# Fitting a Nanobody to a Sulfurimonas Nucleotidyltransferase Domain

The nanobody studied here covers a surface that is part greasy and part charged. Helices supply most of it, with a short strand and some loops between them. The target is a nucleotidyltransferase domain-containing protein from Sulfurimonas.

Target sequence: MAKIDKIKKIIHNINEIEFAYLFGSYAKNTQTDKSDIDIAVHVKEEYNNFDTKLKIHHKLEINLHKDIDLIILNNAKNFDLLEDIFNEGIILQDAKDDERILFELAKEHEIQDYKIFKRMLDVA

Starting nanobody: EVQLQASGGGLVQAGGSLRLSCAASGSFSEIQEWAWYRQSPGKERELVAKSAGDRTAYADSVKGRFTISNDAAKNTVDLQMNSLKPEDTAVYYCNAKVLTETPDRVTAYAVWGQGTQVTVSS

Backbone model:
């Protein structure tokens, strides 16, 4: 509880971030002392660049004193990972309007297409 | 342990309306979001609508015809389905992303309700 609240406060102070999730072992309470903190963020499109990713990653690392695995969701293509985030991720910050829930709906279509394609390869 | 109970399905003529309802019971701290999915014979399950607080999103195939709403006090989600078409025939499933909090941790997980059949005849 206290650690998640700290992460939420740090995320909230980063103006580039529209919405964010905690996922992976920390969201499932299966973390060890060696576990990275897995964080996924969707940024305002004008900040969708590598420099912004480095800035956010650094800010999280220095404030949390932990290794951070940071994912930028704007162009994410790992559909197995996205499904895990949507089903088991903890929302650290929601978007101001419907952006997060619309993002999830759009990606769900892509995830279902990916699953169909993957099953076709396995069956063949 | 959280359970979802869906209701309101049935048989209706094309152009008609149905209202599905889903209620959560059991031990949990919060429902972060609700969804309705459907699965037609021979097809994959598809997301129909999502709701989180006042936020909503709809699949293109139902936009303008279906309305999702939630009641946080009752821990329920409804799906009002208007202008129903034969292609809306499916088993409908409610889904919730549930938070549980203890003093030391927070976890999130998805819970599924049992399906309810909706059949739209021409």
């Amino acid at each position: 509880m206290a650690k998640i609240d700290k992460i939420k406060k740090i995320i909230h102070n980063i103006n580039e971030i529209e919405f964010a999730y905690l996922f992976g072992s920390y969201a499932k309470n299966t973390q060890t002392d060696k576990s990275d903190i897995d964080i996924a963020v969707h940024v305002k499109e004008e900040y969708n660049n590598f420099d912004t990713k480095l800035k956010i990653h650094h800010k999280l690392e220095i404030n949390l004193h932990k290794d951070i695995d940071l994912i930028i969701l704007n162009n994410a293509k790992n559909f197995d990972l996205l499904e895990d985030i949507f089903n088991e991720g903890i929302i650290l910050q929601d978007a101001k309007d419907d952006e997060r829930i619309l993002f999830e709906l759009a990606k769900e279509h892509e995830i279902q297409d990916y699953k169909i394609f993957k099953r076709m390869l396995d069956v063949a | 342990e959280v359970q979802l109970q869906a209701s309101g399905g049935g048989l209706v003529q094309a152009g008609g309306s149905l209202r599905l309802s889903c209620a959560a019971s059991g031990s949990f701290s919060e429902i972060q979001e609700w969804a309705w999915y459907r699965q037609s014979p021979g097809k994959e399950r598809e997301l129909v609508a999502k709701s989180a607080g006042d936020r909503t999103a709809y699949a293109d195939s139902v936009k303008g015809r279906f309305t999702i709403s939630n009641d946080a006090a009752k821990n329920t989600v409804d799906l009002q389905m208007n202008s129903l078409k034969p292609e809306d025939t499916a088993v409908y499933y409610c889904n919730a992303k549930v938070l549980t909090e203890t003093p030391d941790r927070v976890t999130a997980y998805a819970v599924w309700g049992q399906g309810t059949q909706v059949t739209v005849s021409s």

Residues are numbered sequentially along each chain, not by an antibody scheme. Every structure and every outcome below comes from computer prediction; nothing has been tested at the bench.

In the starting model, the binder's second CDR loop lies along a target helix. There, binder Ala57 rests against Ile101, Leu102 and Leu105, while binder Lys50 forms a salt bridge with Glu104. Binder Arg55 reaches a neighboring loop, pairing with Asp94 and hydrogen-bonding to the backbone of Ala95, Lys96 and Asp97. The third CDR loop runs past Asn29, Phe86, Gly89 and Ile90. At the edge, framework residue Glu44 pairs with target Arg119.

Each candidate below carries one or two replacements and is compared with the template, meaning the best design so far.

## 1. Glu33 to Arg with Tyr58 to Trp

Is the variant with Glu33 to Arg and Tyr58 to Trp a stronger binder?

No, it is predicted to be a far weaker one, and the template stays as it was. Glu33, in the first CDR loop, forms a salt bridge with target Arg100 but also sits near the like-charged Glu104. Tyr58, in the second loop, only grazes target Leu105. With both replaced, the model finds no placement it trusts, so there are no new contacts to read. A likely factor is that Arg33 would set a positive charge against Arg100, but the pair alone cannot show which replacement matters.

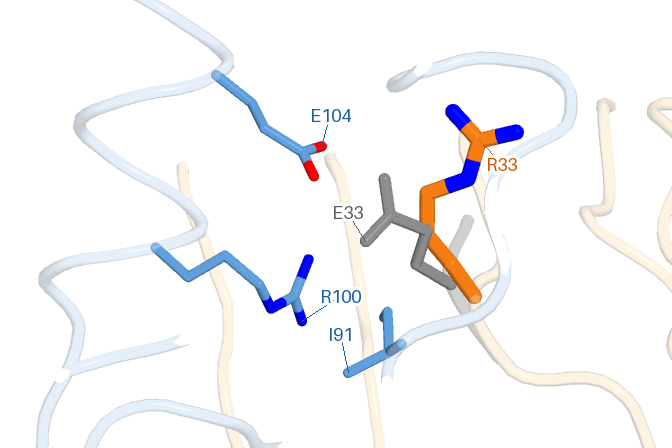
Glu33 to Arg on the binder, with the old side chain in gray, the new one in orange, and target residues Ile91, Arg100 and Glu104 in blue. Throughout, dashed lines are the polar contacts of just the one model drawn; some don't hold up in repeat predictions, and the text doesn't count them.

## 2. Ala52 to Val

Is Ala52 to Val deleterious to binding of the target?

Yes, strongly so by prediction, and the template is unchanged. Ala52 sits in the second CDR loop, in light contact with target Arg100 and Ile101. The variant yields no trustworthy pose, so its contacts are unknown. Valine is only a little larger and just as greasy as alanine, so the probable problem is size: this spot may have no room for a branched side chain.

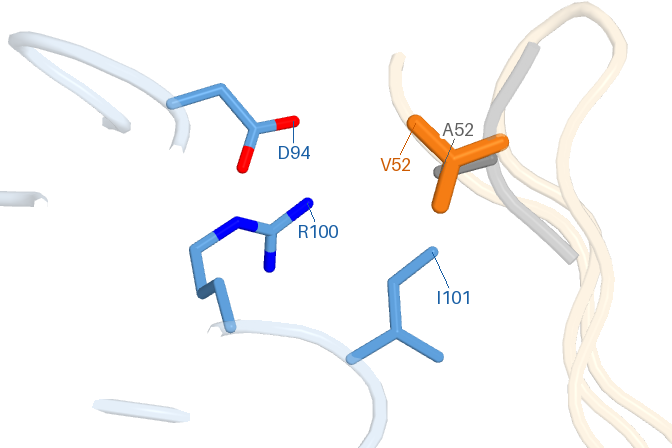
Ala52 to Val on the binder, beside target residues Asp94, Arg100 and Ile101.

## 3. Tyr58 to Trp

Say whether Tyr58 to Trp, on its own, raises binding.

It does, according to the prediction, and the variant becomes the new template. Trp58 touches target Leu105 as lightly as Tyr58 did. The modelled gains lie elsewhere: binder Gln32 now hydrogen-bonds to the backbone of Ile91, Tyr37 hydrogen-bonds to Glu108, and Lys50 adds a salt bridge with Glu108. The contacts at position 58 do not explain how tryptophan brings this about. The result does bear on the first candidate, whose failure now looks more like the work of Arg33, or of the combination, than of Trp58 by itself.

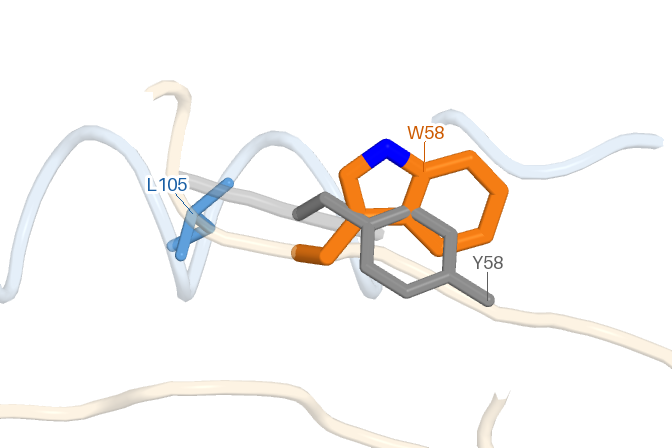
Tyr58 to Trp on the binder, beside target residue Leu105.

## 4. Gln32 to Trp

Is Gln32 to Trp harmful or helpful?

Harmful, apparently, and by a large predicted margin; the template is kept. Gln32, in the first CDR loop, lies against target Ile91 and uses its side chain to hydrogen-bond to that residue's backbone. With tryptophan there, no reliable pose emerges. Tryptophan is much bulkier and less polar than glutamine, so it probably cannot fill the same space and keep the same bond.

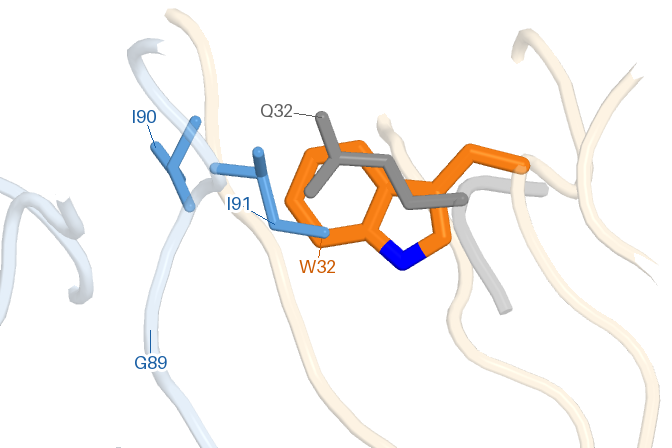
Gln32 to Trp on the binder, beside target residues Gly89, Ile90 and Ile91.

## 5. Lys97 to His

Does the Lys97 to His variant still hold onto the target as well as before?

No, it is expected to hold on far less well, and the template stands. Lys97 belongs to the third CDR loop. Its side chain hydrogen-bonds to the backbone of target Phe86 and Gly89, and it also rests against Gly89. The histidine variant gives no dependable placement. Histidine is shorter than lysine and mostly uncharged at neutral pH, so it may fail to reach the same backbone groups.

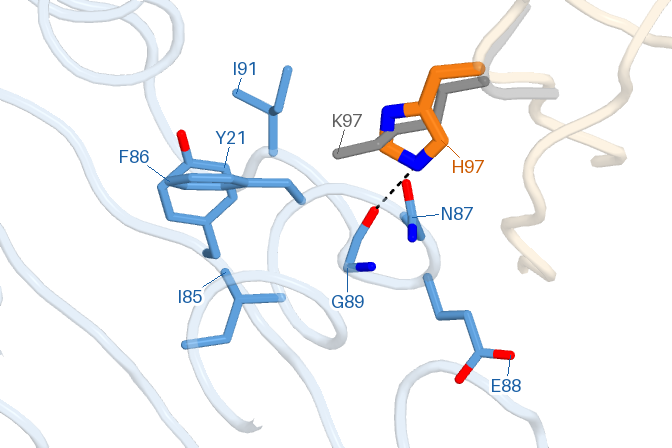
Lys97 to His on the binder, beside target residues Tyr21, Ile85, Phe86, Asn87, Glu88, Gly89 and Ile91.

## 6. Gln32 to Phe with Ala59 to Arg

Is the variant with Gln32 to Phe and Ala59 to Arg a stronger binder?

No, it is predicted to be much weaker, and the template does not change. Gln32 has the same role as before, touching Ile91 and bonding to its backbone. Ala59, in the second CDR loop, lightly meets target Leu105. The model commits to no pose for the double variant. Phenylalanine's side chain cannot form the hydrogen bond that glutamine makes, which may contribute, but the share due to Arg59 cannot be separated out.

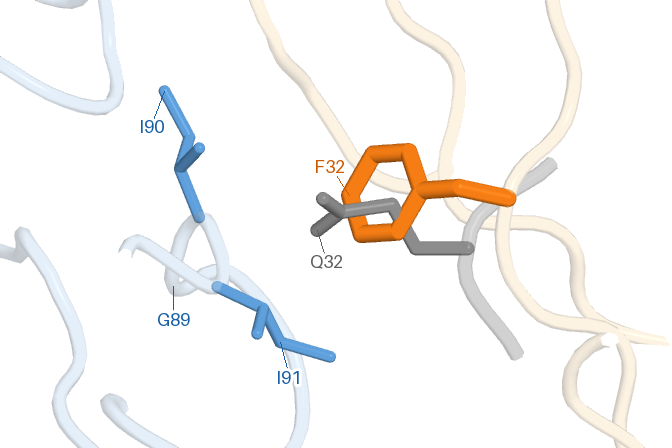
Gln32 to Phe on the binder, beside target residues Gly89, Ile90 and Ile91.

## 7. Thr56 to Gln

Is Thr56 to Gln deleterious to binding of the target?

No; it is predicted to be neutral, and the template is retained. Thr56 lies in the second CDR loop and makes slight contact with target Asp98 and Ile101. Gln56 makes the same slight contact with the same two residues. Both side chains are polar and uncharged, and with so little resting on either, a flat result is unsurprising.

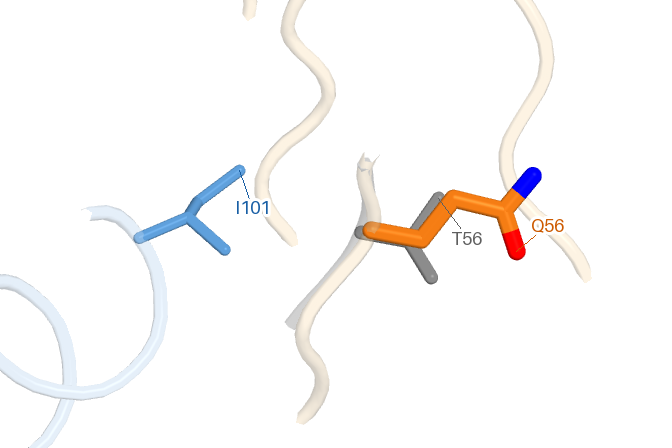
Thr56 to Gln on the binder, beside target residue Ile101.

## 8. Ala110 to Val

Say whether Ala110 to Val raises binding.

It doesn't; the prediction is that it lowers it, so the template remains. Ala110, late in the third CDR loop, just meets target Asn87, and Val110 presses against that residue more fully. Binder Val106 and Thr107 also gain hydrogen bonds to Asn29. Against that, Gln32 loses its bond to the backbone of Ile91, Lys97 loses contact with Gly89, and Thr107 loses contact with Lys28. The likeliest reading is that the added bulk shifts the loop, costing more than the local contact returns.

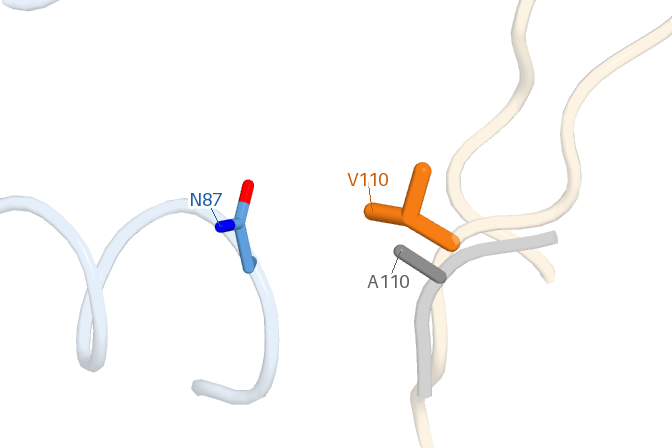
Ala110 to Val on the binder, beside target residue Asn87.

## 9. Ala52 to Val with Leu99 to Met

Is the pairing of Ala52 to Val and Leu99 to Met harmful or helpful?

Harmful, apparently, with a large predicted loss; the template is not replaced. Ala52 lightly touches target Asp94, Arg100 and Ile101, while Leu99, in the third CDR loop, sits against Ile90. No pose can be relied on for the pair. Val52 fared just as poorly alone, so crowding there is enough to account for this result. What Met99 would do by itself remains open.

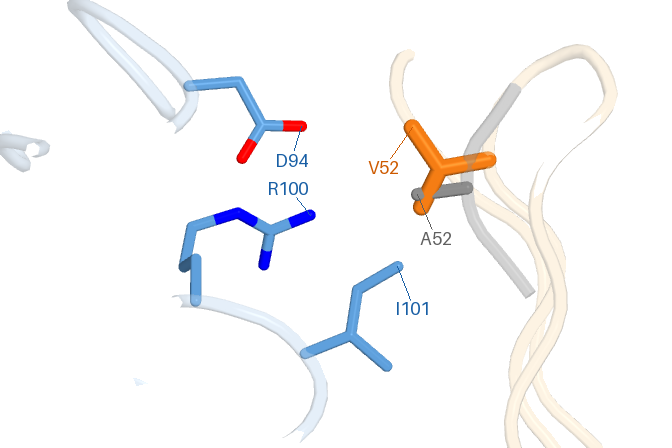
Ala52 to Val on the binder, beside target residues Asp94, Arg100 and Ile101.

## 10. Glu33 to Gln

Does the Glu33 to Gln variant still hold onto the target as well as before?

Yes, and even better, by prediction; it becomes the new template. Glu33 had a salt bridge with target Arg100 but an uncomfortable like-charged neighbor in Glu104. Gln33 gives up the salt bridge and hydrogen-bonds to both residues instead. Elsewhere, the backbone of binder Thr56 gains a hydrogen bond to Asp98, and Lys97 moves its contact from Gly89 to Ile91. A neutral, polar side chain probably suits a spot between opposite charges, where either charge would repel one neighbor.

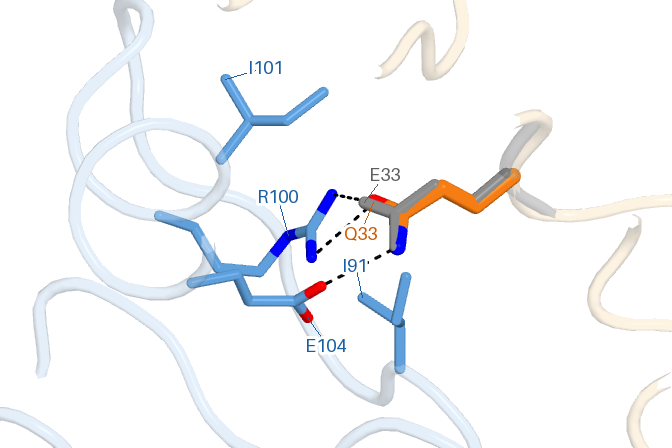
Glu33 to Gln on the binder, beside target residues Ile91, Arg100, Ile101 and Glu104.

## 11. Gln32 to Ser with Lys50 to Glu

Is the variant with Gln32 to Ser and Lys50 to Glu a stronger binder?

No, the model expects a far weaker one, and the template holds. Gln32 touches Ile91 and bonds to its backbone. Lys50, in the second CDR loop, makes salt bridges with target Glu104 and Glu108 and lies against Ile101. The double variant has no convincing pose. Glu50 would turn two attractions into repulsions, a plausible cause, though the shorter Ser32 may also contribute.

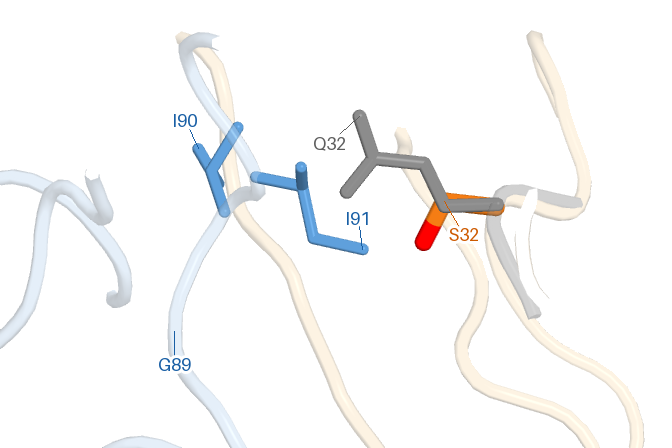
Gln32 to Ser, with the variant laid onto the template's pose, beside target residues Gly89, Ile90 and Ile91.

## 12. Ser51 to Arg

Is Ser51 to Arg deleterious to binding of the target?

No, it is neutral by prediction, and the template carries on. Ser51, in the second CDR loop, has only a glancing contact with target Ile101, and Arg51 has the same. Further away, Ala110 settles against Asn87 while Leu47 loses its contact with Glu108. The position seems too marginal for even a large, charged side chain to matter.

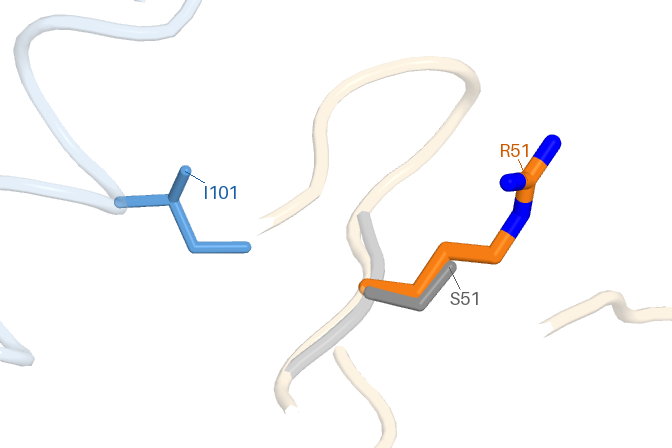
Ser51 to Arg on the binder, beside target residue Ile101.

## 13. Glu101 to Asp with Thr107 to Tyr

Say whether Glu101 to Asp and Thr107 to Tyr together raise binding.

They do, the prediction says, and the pair defines the new template. Both sit in the third CDR loop. Glu101 had no steady contact, and Asp101 ends up near the like-charged target Asp5, which offers no obvious benefit. Thr107 touched Lys28; Tyr107 covers both Lys28 and Asn29. Ala110 also gains contact with Asn87, while Leu47 loses Glu108 and Val106 loses Ile90. Tyrosine's larger surface is a reasonable explanation, but the two replacements were not separated.

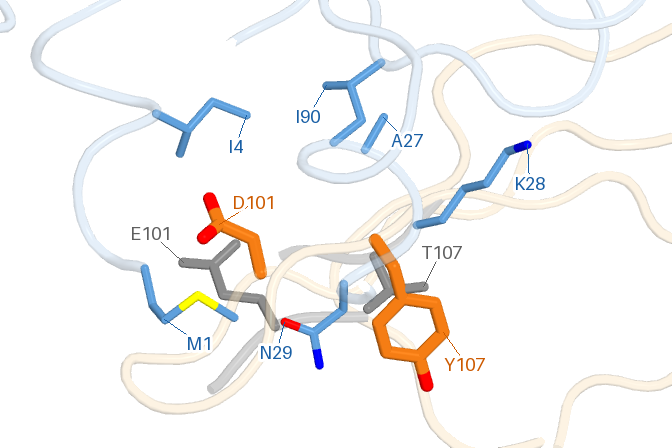
Thr107 to Tyr and Glu101 to Asp on the binder, beside target residues Met1, Ile4, Ala27, Lys28, Asn29 and Ile90.

## 14. Tyr107 to Val

Is Tyr107 to Val harmful or helpful?

Harmful, apparently: binding is predicted to weaken, and the template keeps Tyr107. Val107 still meets target Lys28 and Asn29. However, Ala110 loses both its contact with Asn87 and a backbone-to-backbone hydrogen bond to it. Asp101 also moves away from Asp5, which should have been a relief. Valine's smaller, non-aromatic side chain may support the loop less well.

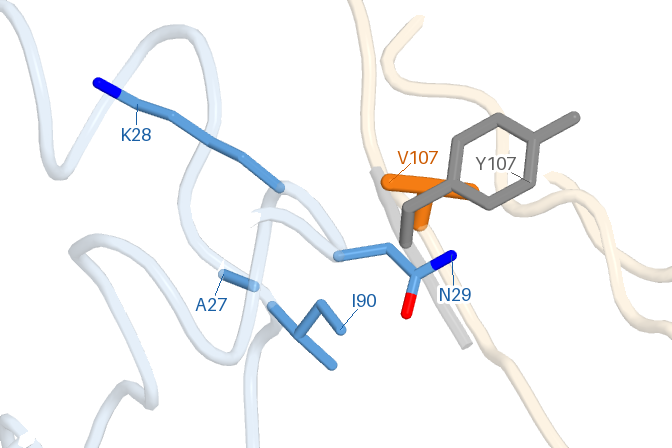
Tyr107 to Val on the binder, beside target residues Ala27, Lys28, Asn29 and Ile90.

## 15. Ser51 to Ile

Does the Ser51 to Ile variant still hold onto the target as well as before?

Yes, just as well, according to the model, so the template is left alone. Ser51 skims target Ile101, and Ile51 does no more. A greasy side chain might be expected to favor a greasy neighbor, but the contact is probably too slight to reward it.

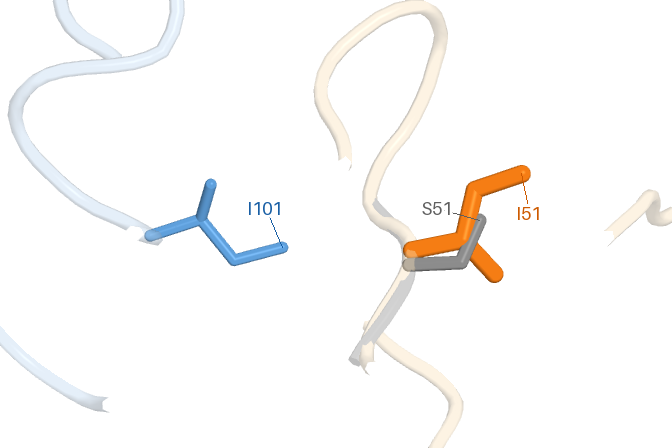
Ser51 to Ile on the binder, beside target residue Ile101.

## 16. Thr56 to Arg with Ala108 to Glu

Is the variant with Thr56 to Arg and Ala108 to Glu a stronger binder?

No, it is predicted to be far weaker, and the template survives. The backbone of Thr56 hydrogen-bonds to target Asp98. Ala108, in the third CDR loop, shares a backbone-to-backbone hydrogen bond with Ala27 and lies against Ile90. No credible pose results from the double variant. A large, charged Glu108 is a poor match for greasy Ile90, which may be the cause, but Arg56 cannot be cleared.

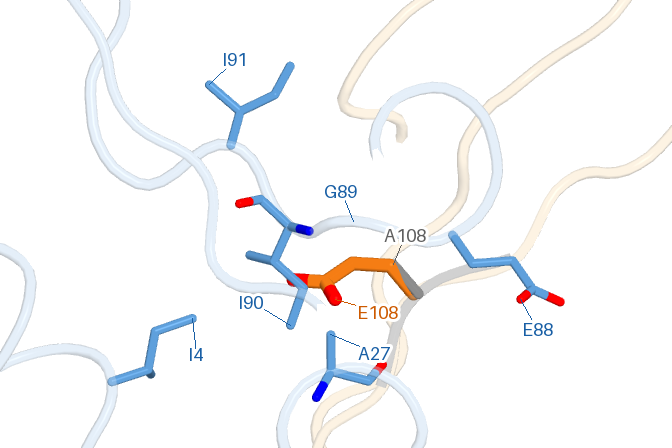
Ala108 to Glu, with the variant laid onto the template's pose, beside target residues Ile4, Ala27, Glu88, Gly89, Ile90 and Ile91.

## The design that emerges

The best design overall is the template from candidate 13. It carries Glu33 to Gln, Tyr58 to Trp, Glu101 to Asp and Thr107 to Tyr, and is predicted to bind far better than the starting nanobody.

Final sequence: EVQLQASGGGLVQAGGSLRLSCAASGSFSEIQQWAWYRQSPGKERELVAKSAGDRTAWADSVKGRFTISNDAAKNTVDLQMNSLKPEDTAVYYCNAKVLTDTPDRVYAYAVWGQGTQVTVSS

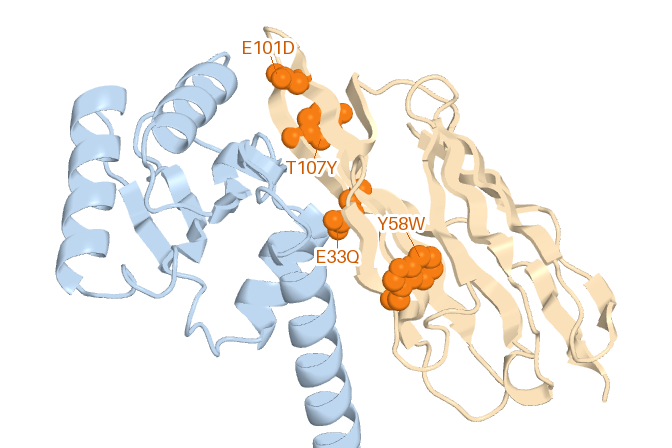
The whole final complex, with the target in pale blue, the binder in pale orange, and the side chains that differ from the start as orange spheres.

## What this target wants from a binder

The predictions favor matching charge closely along the helix that holds Arg100, Glu104 and Glu108. Position 33, between Arg100 and Glu104, does best with neutral, polar glutamine. Position 50 suits lysine, which pairs with both glutamates; glutamate there appeared only in a failed pair.

Beside the strand, position 32 favors glutamine, which can touch Ile91 and bond to its backbone. Tryptophan failed there alone, and phenylalanine and serine failed in pairs. Position 97 favors lysine's long reach to the backbone around Phe86 and Gly89 over histidine.

Small residues are the safer choice where the fit is close. Valine at position 52 is best avoided, and alanine is preferred to valine at 110. Alanine at 108 also looks wise, though glutamate was tried there only alongside Arg56.

Aromatic residues help at two places: tryptophan at 58, for reasons the contacts leave unclear, and tyrosine at 107, over Lys28 and Asn29. Tyrosine's advantage over valine was seen directly, but its advantage over threonine came together with Asp101. Position 51 tolerates very different side chains, so little is to be gained there. Arg55, with its bonds to the loop backbone, and Glu44, paired with Arg119, were never varied; their contacts make them sensible to keep.